Designing a minibinder for 4'-phosphopantetheinyl transferase

The binder covers a patch of 4'-phosphopantetheinyl transferase where helices, strands and loops meet, presenting a mix of hydrophobic, acidic and basic side chains. The binder itself is a helical protein of 63 residues.

Target sequence: MLVRLSHPDGVVVGWRTVPETAGSGRTAEARVAGRHLLREALSLLGVADTGIRQRCEVCGGVDHGPLRSDDAAISVAYAPGVVVAAAAHARAIGIDVERDAGTLPGLDALFAPSPPPDAGGWTAIEAALKADGRGLRVDPATVVVADGRARVPDNDRTIAVHRVTGPAGYVVSLAIDPA

Starting binder sequence: NVEFDLSKYPPDTRKKFEDLIRFVKKKQDDMDLTDEEFKDLLRELAETAAKKNPVYKELLKEI

The two are predicted to dock like this:
């Protein structure tokens, strides 16, 4: 399921259901589906070269590390039963997905003494940190999300944040650092 | 696949550590991290958590 968002820079976002596996992380099948969804999103964005590269910036391996496109910003995320992806003409993007089940185990550790965000609030913070590029090396409790924008410490840019439609029972957030 | 033996910790402490470890394992899958990168991230988040609840200093010893 892919849709084009009404955005000045052009954005395609979407999702696909995948088989769940109990008590484990992402399957190889989900990884393949994520790459296919990214290529489809790049095609809908109008990118002629839908090639996706993977390279670890630490060791140079090509079987792990961030996914890149030469011609657009891309992001992919996984939760049990779903993969989400986005492509945009932007400086950077981040996408995140979670089951819409209230709070997430482990988040209280990162937000104490404040109550942790719900799954929707978390996906907004995580998507923004992915677009920022530092991810969880930034303390997520220091990120301020309000009025469709995220402010991240030591970043003078304002990152746009959108709640996007996903499959029933999930929340999806997309963050865009505009060109 | 990185495993931890947390059996020496009280049940409430073990649950806290297991919740954080599971959270970081989801990020390992999402970002295609190596096991070494997983441990680095877990260490980073345990340090963040330890600033807020000192019990997480014990988790750092396991990483």
């Amino acid at each position: 399921m892919l849709v084009r968002l009404s955005h000045p820079d052009g954005v395609v976002v979407g999702w696909r259901t995948v088989p769940e596996t109990a008590g484990s992380g992402r399957t190889a099948e989900a990884r393949v589906a994520g790459r296919h969804l990214l290529r489809e999103a790049l095609s809908l964005l109008g990118v002629a070269d839908t090639g996706i590269r993977q390279r670890c910036e630490v060791c140079g391996g090509v079987d792990h590390g961030p996914l890149r496109s030469d011609d657009a910003a891309i992001s992919v995320a996984y939760a049990p039963g779903v993969v989400v992806a986005a492509a945009a003409h932007a400086r950077a993007i981040g996408i995140d997905v979670e089951r819409d089940a209230g709070t997430l185990p482990g988040l209280d550790a990162l937000f104490a003494p404040s109550p942790p965000p719900d799954a929707g609030g978390w996906t907004a913070i995580e998507a923004a940190l992915k677009a920022d590029g530092r991810g969880l090396r930034v303390d997520p409790a220091t990120v301020v999300v309000a009025d469709g924008r995220a402010r991240v410490p030591d970043n003078d840019r304002t990152i746009a944040v959108h709640r996007v439609t996903g499959p029933a029972g999930y929340v999806v957030s997309l963050a865009i650092d505009p060109a | 696949n990185v495993e931890f033996d947390l059996s020496k910790y009280p049940p409430d402490t073990r649950k806290k550590f297991e919740d954080l470890i599971r959270f970081v394992k989801k990020k390992q899958d999402d970002m295609d991290l190596t096991d070494e990168e997983f441990k680095d991230l877990l260490r980073e988040l345990a340090e963040t958590a330890a600033k807020k609840n000192p019990v997480y200093k014990e988790l750092l010893k396991e990483i």

All structures and changes in binding here come from computation, not experiment. Mutations are made in the binder, always on the working design, which is the best so far and the standard for comparison.

1. Binder Lys52, in helix 2, forms a salt bridge with target Asp139, hydrogen-bonds to the Leu110 backbone and rests against Leu110 and Ala112. What does K52H do? It is expected to hurt. His52 contacts only target Ala112, with a hydrogen bond to its backbone. Shorter and mostly neutral, histidine is probably a poor partner for the aspartate.

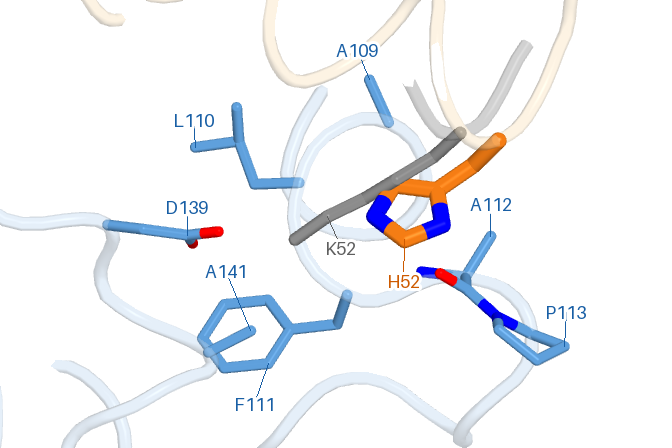
K52H, with the old side chain gray, the new one orange and target residues including Leu110, Ala112 and Asp139 blue. Only one of the repeated predictions is pictured each time, with dashes for its possible hydrogen bonds; a bond that most other predictions lack is treated as absent in the text.

2. Binder loop residue Asp32 pairs with target Arg26 and Arg31, hydrogen-bonds to Gln54 and touches His64, while Leu45 in helix 2 lies against target Leu110 and Leu136. How does D32K + L45F fare? Predicted binding is greatly reduced. Phe45 keeps both leucine contacts, but Lys32 meets only target Ser24. The arginines may repel lysine, though the bulkier Phe45 could also be responsible.

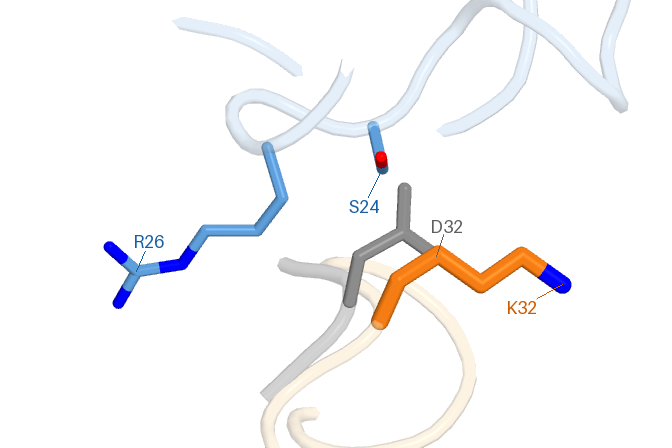
D32K near target Ser24 and Arg26, with the old binder laid onto the new pose.

3. Binder Lys26, in helix 1, makes a salt bridge with target Glu98, and Thr48, in helix 2, touches target Asp139. What follows from K26F + T48N? The predicted effect is strongly negative. Asn48 still meets Asp139, whereas Phe26 only grazes target Gly23. Losing the charge is a plausible cause, although binder Lys27 picks up Glu98 and neither mutation is tested alone.

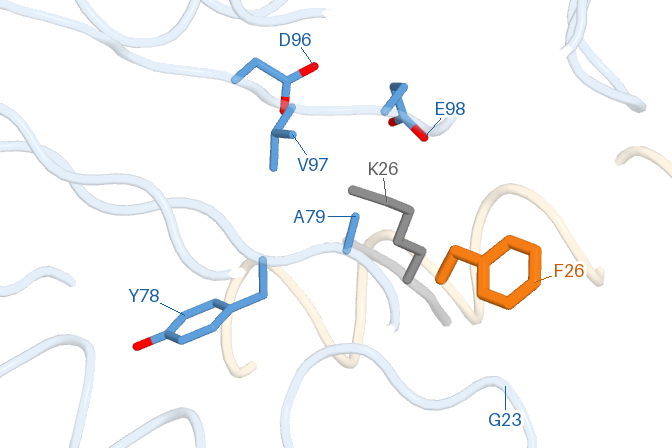
K26F with target Gly23, Asp96 and Glu98.

4. What if D32G removes the side chain that pairs with target Arg26 and Arg31? Predicted binding is improved, and this becomes the working design. Gly32 only brushes target Arg26 and His64, while binder Thr48 gains contact with target Leu110. The contacts, mostly losses, do not explain the gain; perhaps glycine lets the loop relax.

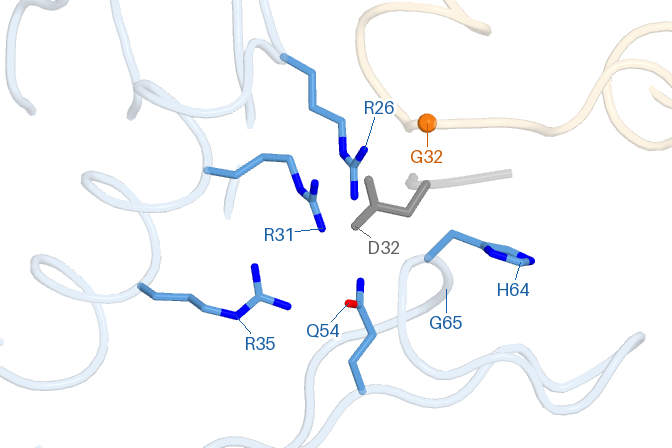
D32G among target Arg26, Arg31, Gln54 and His64.

5. Binder Thr48 now sits against target Leu110 and Asp139. How does T48R compare? It is computed to be unfavorable. Arg48 hydrogen-bonds to the backbone of target Leu136 and Arg137, but the binder shifts, separating its Leu45 from target Leu136 and its Ala49 from target Ala109. The lost hydrophobic packing probably outweighs the new bonds.

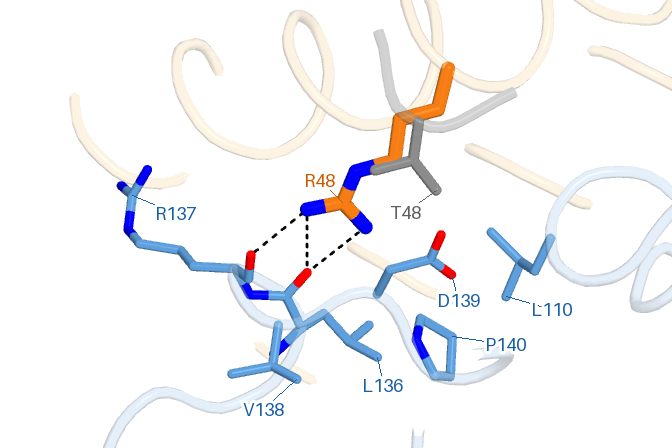
T48R beside target Leu110, Leu136, Arg137 and Asp139.

6. Binder Gly32 makes only faint contact with target Arg26 and His64. What happens with G32W? The design is less likely to bind, by the model. Trp32 lies against target Arg31 and Tyr78 and makes a backbone hydrogen bond with Gly65, while binder Thr48 leaves target Leu110. Fitting the large ring may strain the loop.

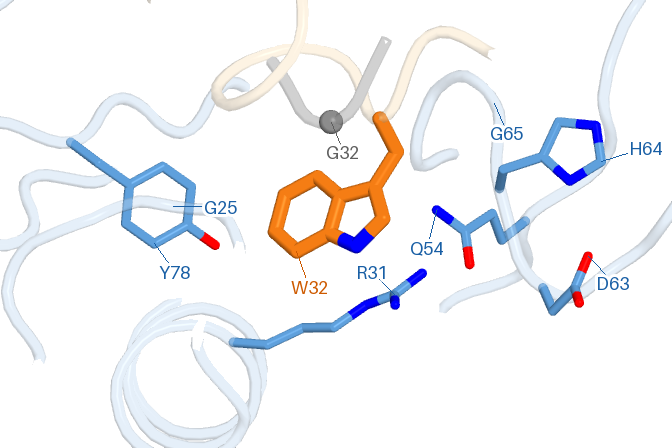
G32W with target Arg31, Gly65 and Tyr78.

7. Binder Asp30, in helix 1, lies near the similarly charged target Glu98, and Glu44, in helix 2, rests on target Arg137. What is the effect of D30Q + E44I? The pair is expected to help and joins the working design. Gln30 hydrogen-bonds to Glu98 and the target's Tyr78 backbone, and Ile44 stays on Arg137. Relief of charge repulsion is a likely reason, but either mutation could contribute.

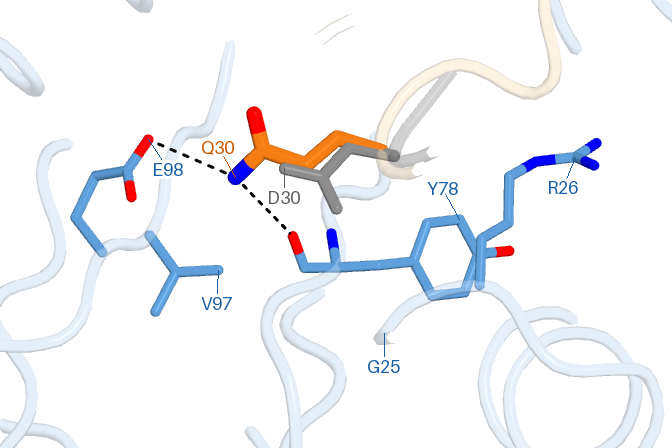
D30Q near target Tyr78, Val97 and Glu98.

8. Binder Glu37, in helix 2, scarcely reaches target Cys56 and His64, while binder Lys52 holds target Leu110, Ala112 and Asp139. How does E37L + K52M turn out? Predicted binding falls sharply. The binder cannot be placed reliably, so no contacts explain the result. Loss of the lysine's charge would fit design 1, though Leu37 may matter too.

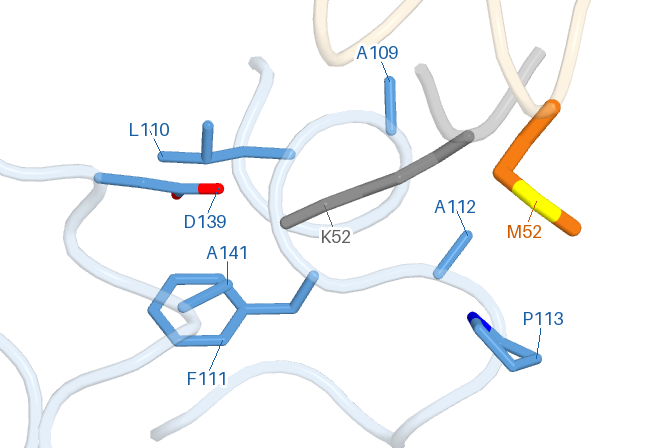
K52M with target Leu110, Ala112 and Asp139.

9. Binder Tyr56, in helix 3, touches target Ala109, next to the Leu110 that binder Lys52 holds. What about K52M + Y56I? This is computed to be highly unfavorable. Met52 meets target Ala112 and Pro113 without the salt bridge or hydrogen bond, and Ile56 hardly reaches Ala109. Lysine's polar contacts again seem important, although the tyrosine's share is unresolved.

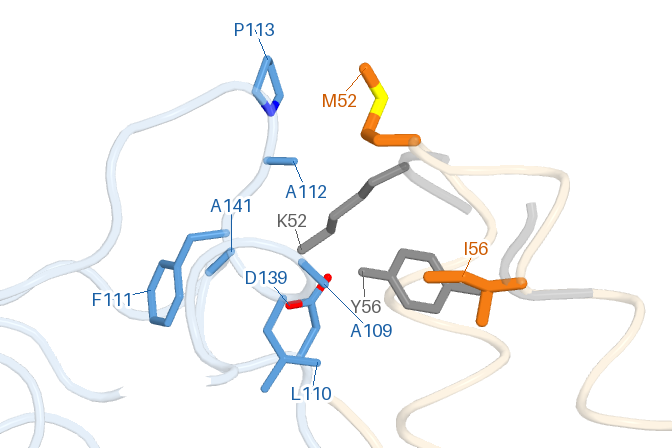
K52M + Y56I beside target Ala109, Ala112, Pro113 and Asp139.

10. Binder Lys26 pairs with target Glu98. What does K26R change? Predicted binding is essentially unchanged, so the working design keeps lysine. Arg26 forms the same salt bridge, suggesting that either positive side chain serves.

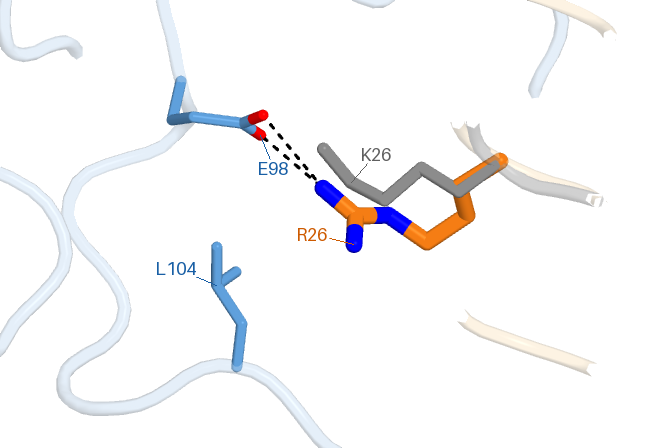
K26R with target Glu98 and Leu104.

11. Binder Lys27, in helix 1, forms a salt bridge with target Glu126. How does K27H fare? It is expected to hurt considerably. His27 hydrogen-bonds to Glu126 and the target's Leu136 backbone and touches Gly135, while binder Gln30 loses its bond to target Glu98. The new contacts apparently cannot replace a charge pair.

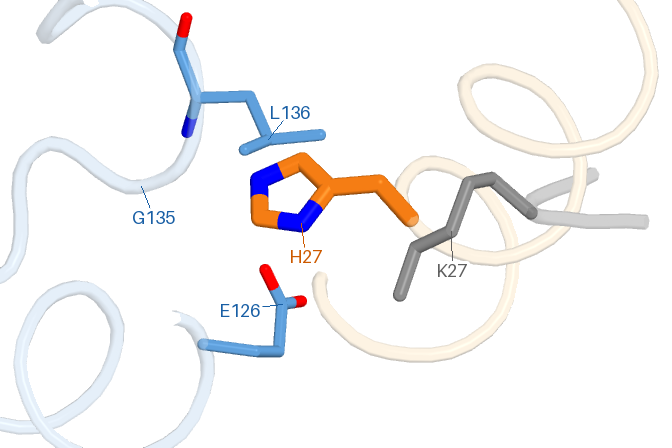
K27H among target Glu126, Gly135 and Leu136.

12. Binder Leu20, in helix 1, skims target Gly106 and Leu110, and binder Leu45 sits against target Leu110 and Leu136. What comes of L20D + L45I? The design is far less likely to bind, by the model. No dependable arrangement of the complex emerges. Aspartate might destabilize the binder's fold, or branched isoleucine might fit the leucines poorly.

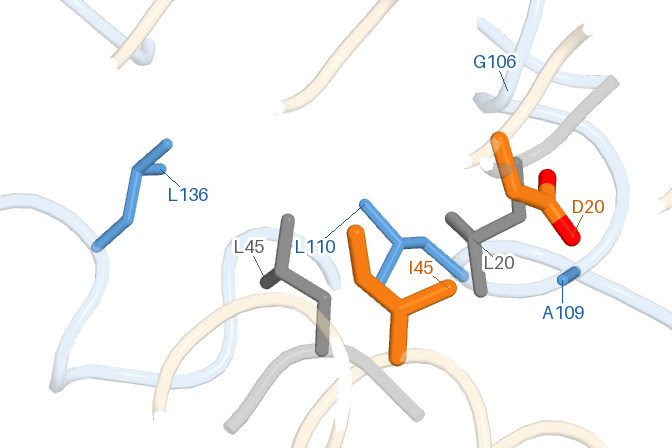
L20D + L45I with target Gly106, Ala109, Leu110 and Leu136.

13. Where binder Thr48 meets target Leu110 and Asp139, what does T48F do? The predicted effect is about neutral, and threonine stays. Phe48 spreads along target Arg137 through Pro140, but binder Leu45 loses target Leu136. The gain and loss may cancel.

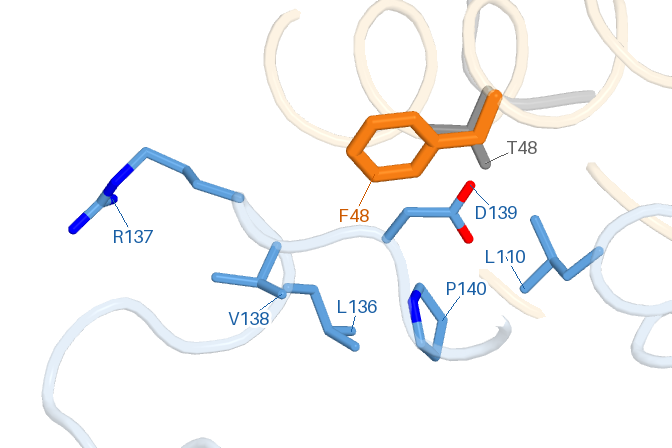
T48F beside target Leu110 and Leu136 through Pro140.

14. Binder Asp19, in helix 1, touches target Pro105 and lies near the negative Asp108. How does D19E compare? Predicted binding is much the same, and the mutation is set aside. Glu19 loses the proline contact and remains near Asp108, so that contact probably contributes little.

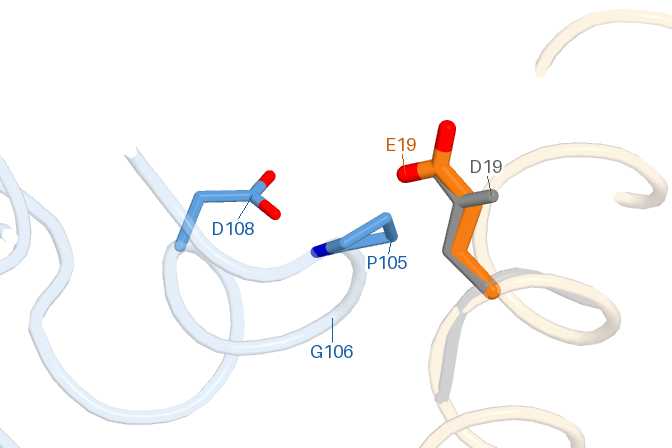
D19E near target Pro105, Gly106 and Asp108.

15. Binder Asp29, in helix 1, hydrogen-bonds to target Ser24 and the Gly25 backbone, while binder Asp19 sits by target Pro105 and Asp108. What results from D19M + D29W? Little change in binding is predicted, and neither mutation is kept. Met19 touches Pro105, and Trp29 covers target Ser24 through Arg26 and Tyr78 through Pro80. The broader packing may only offset the lost hydrogen bonds.

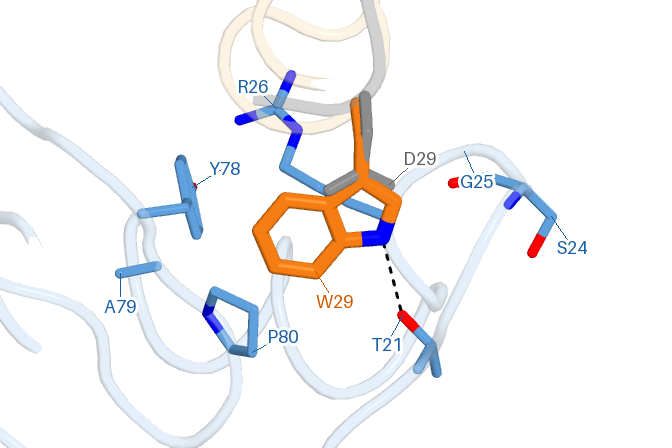
D29W with target Ser24, Gly25, Arg26, Tyr78 and Pro80.

16. Binder Asp19 rests on target Pro105, and binder Ile44 on target Arg137. How does D19T + I44Y fare? Predicted binding is greatly reduced. There is no trustworthy model of the complex to explain why. Since position 19 tolerates other substitutions, suspicion leans toward the bulky Tyr44, but its effect is not isolated.

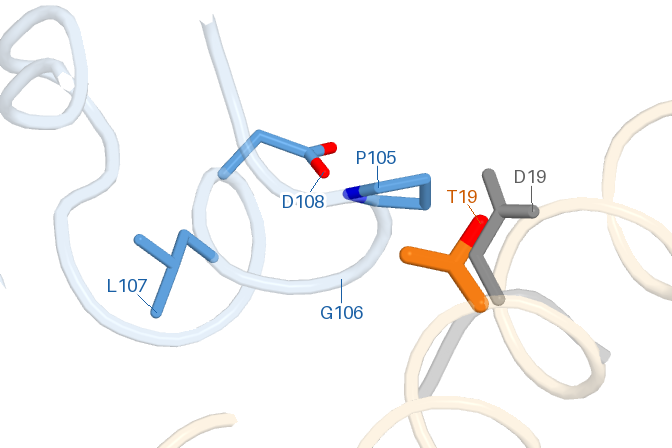
D19T near target Pro105 and Asp108, with the variant laid onto the earlier design's pose.

17. Binder Gln30 hydrogen-bonds to target Glu98 and the Tyr78 backbone. What happens with Q30K? It is expected neither to help nor to hurt, so glutamine remains. Lys30 pairs with target Asp96 and Glu98 and bonds to the Val97 backbone, but binder Lys26 loses Glu98. The two lysines may compete for one partner.

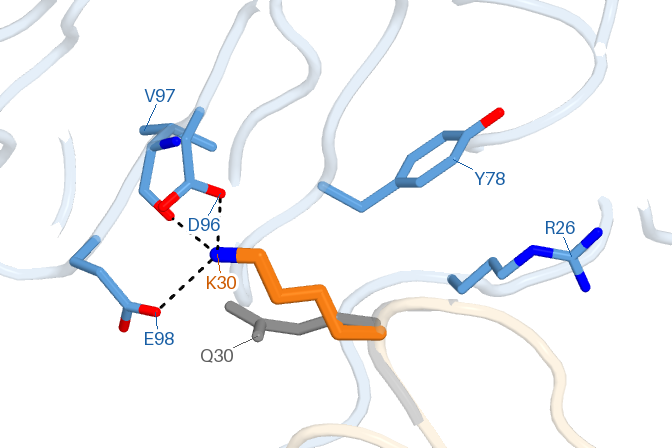
Q30K beside target Asp96, Val97 and Glu98.

18. Binder Ala49, in helix 2, touches target Ala109, while binder Gln30 links target Tyr78 and Glu98. What does Q30W + A49M do? The predicted effect is strongly negative. Trp30 bonds to Glu98 and touches target Ala79, Pro80 and Arg99, Met49 moves to target Leu110, and binder Asp29 loses target Ser24. Added bulk at either position may unseat the binder.

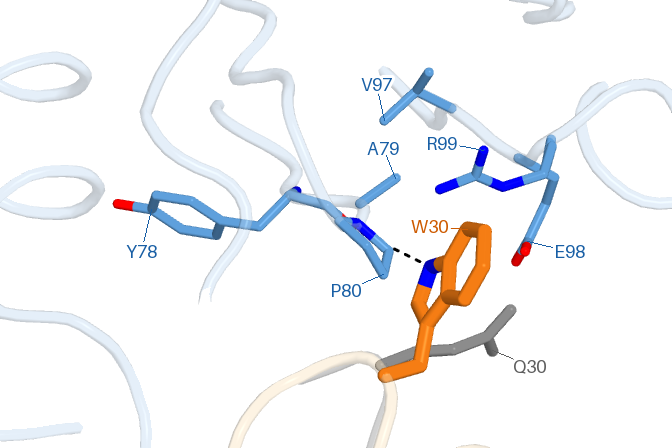
Q30W near target Ala79, Pro80, Glu98 and Arg99, with the old binder laid onto the new pose.

The best overall is design 7, carrying D30Q + D32G + E44I. Its predicted binding is far better than that of the start, and its interface is modelled with confidence.

Final binder sequence: NVEFDLSKYPPDTRKKFEDLIRFVKKKQDQMGLTDEEFKDLLRILAETAAKKNPVYKELLKEI

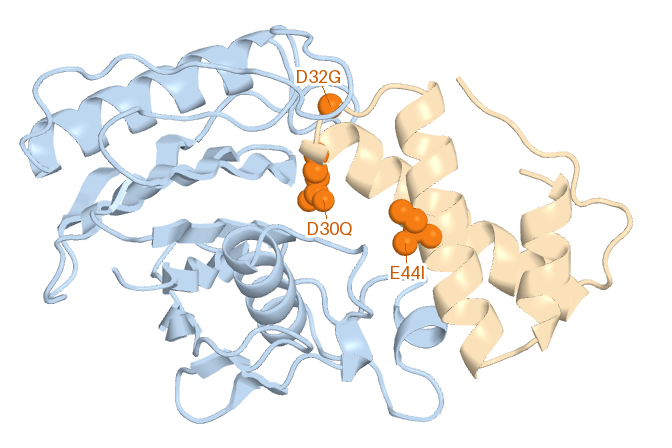
The final complex, with the target pale blue, the binder pale orange and the side chains that differ from the start as orange spheres.

Against this target, the predictions favor positive side chains facing the acidic residues. Binder Lys27 pairs with target Glu126 and binder Lys52 with target Asp139, and histidine is a poorer choice at both. Binder position 26 reaches target Glu98 with either lysine or arginine. Nearby, position 30 accepts glutamine or lysine, and probably does best without a negative charge.

The favored design also keeps its hydrophobic contacts: binder Phe23, never varied, on target Leu107 and Trp122; binder Leu45 on target Leu110 and Leu136; and binder Ala49 and Tyr56 on target Ala109. It places binder Ile44 against target Arg137 and glycine at loop position 32. Binder positions 19 and 29 allow some variation, and 48 takes threonine or phenylalanine. The predictions argue against tryptophan at 32, arginine at 48 and, more generally, new contacts gained by giving up the key salt bridges or displacing the binder.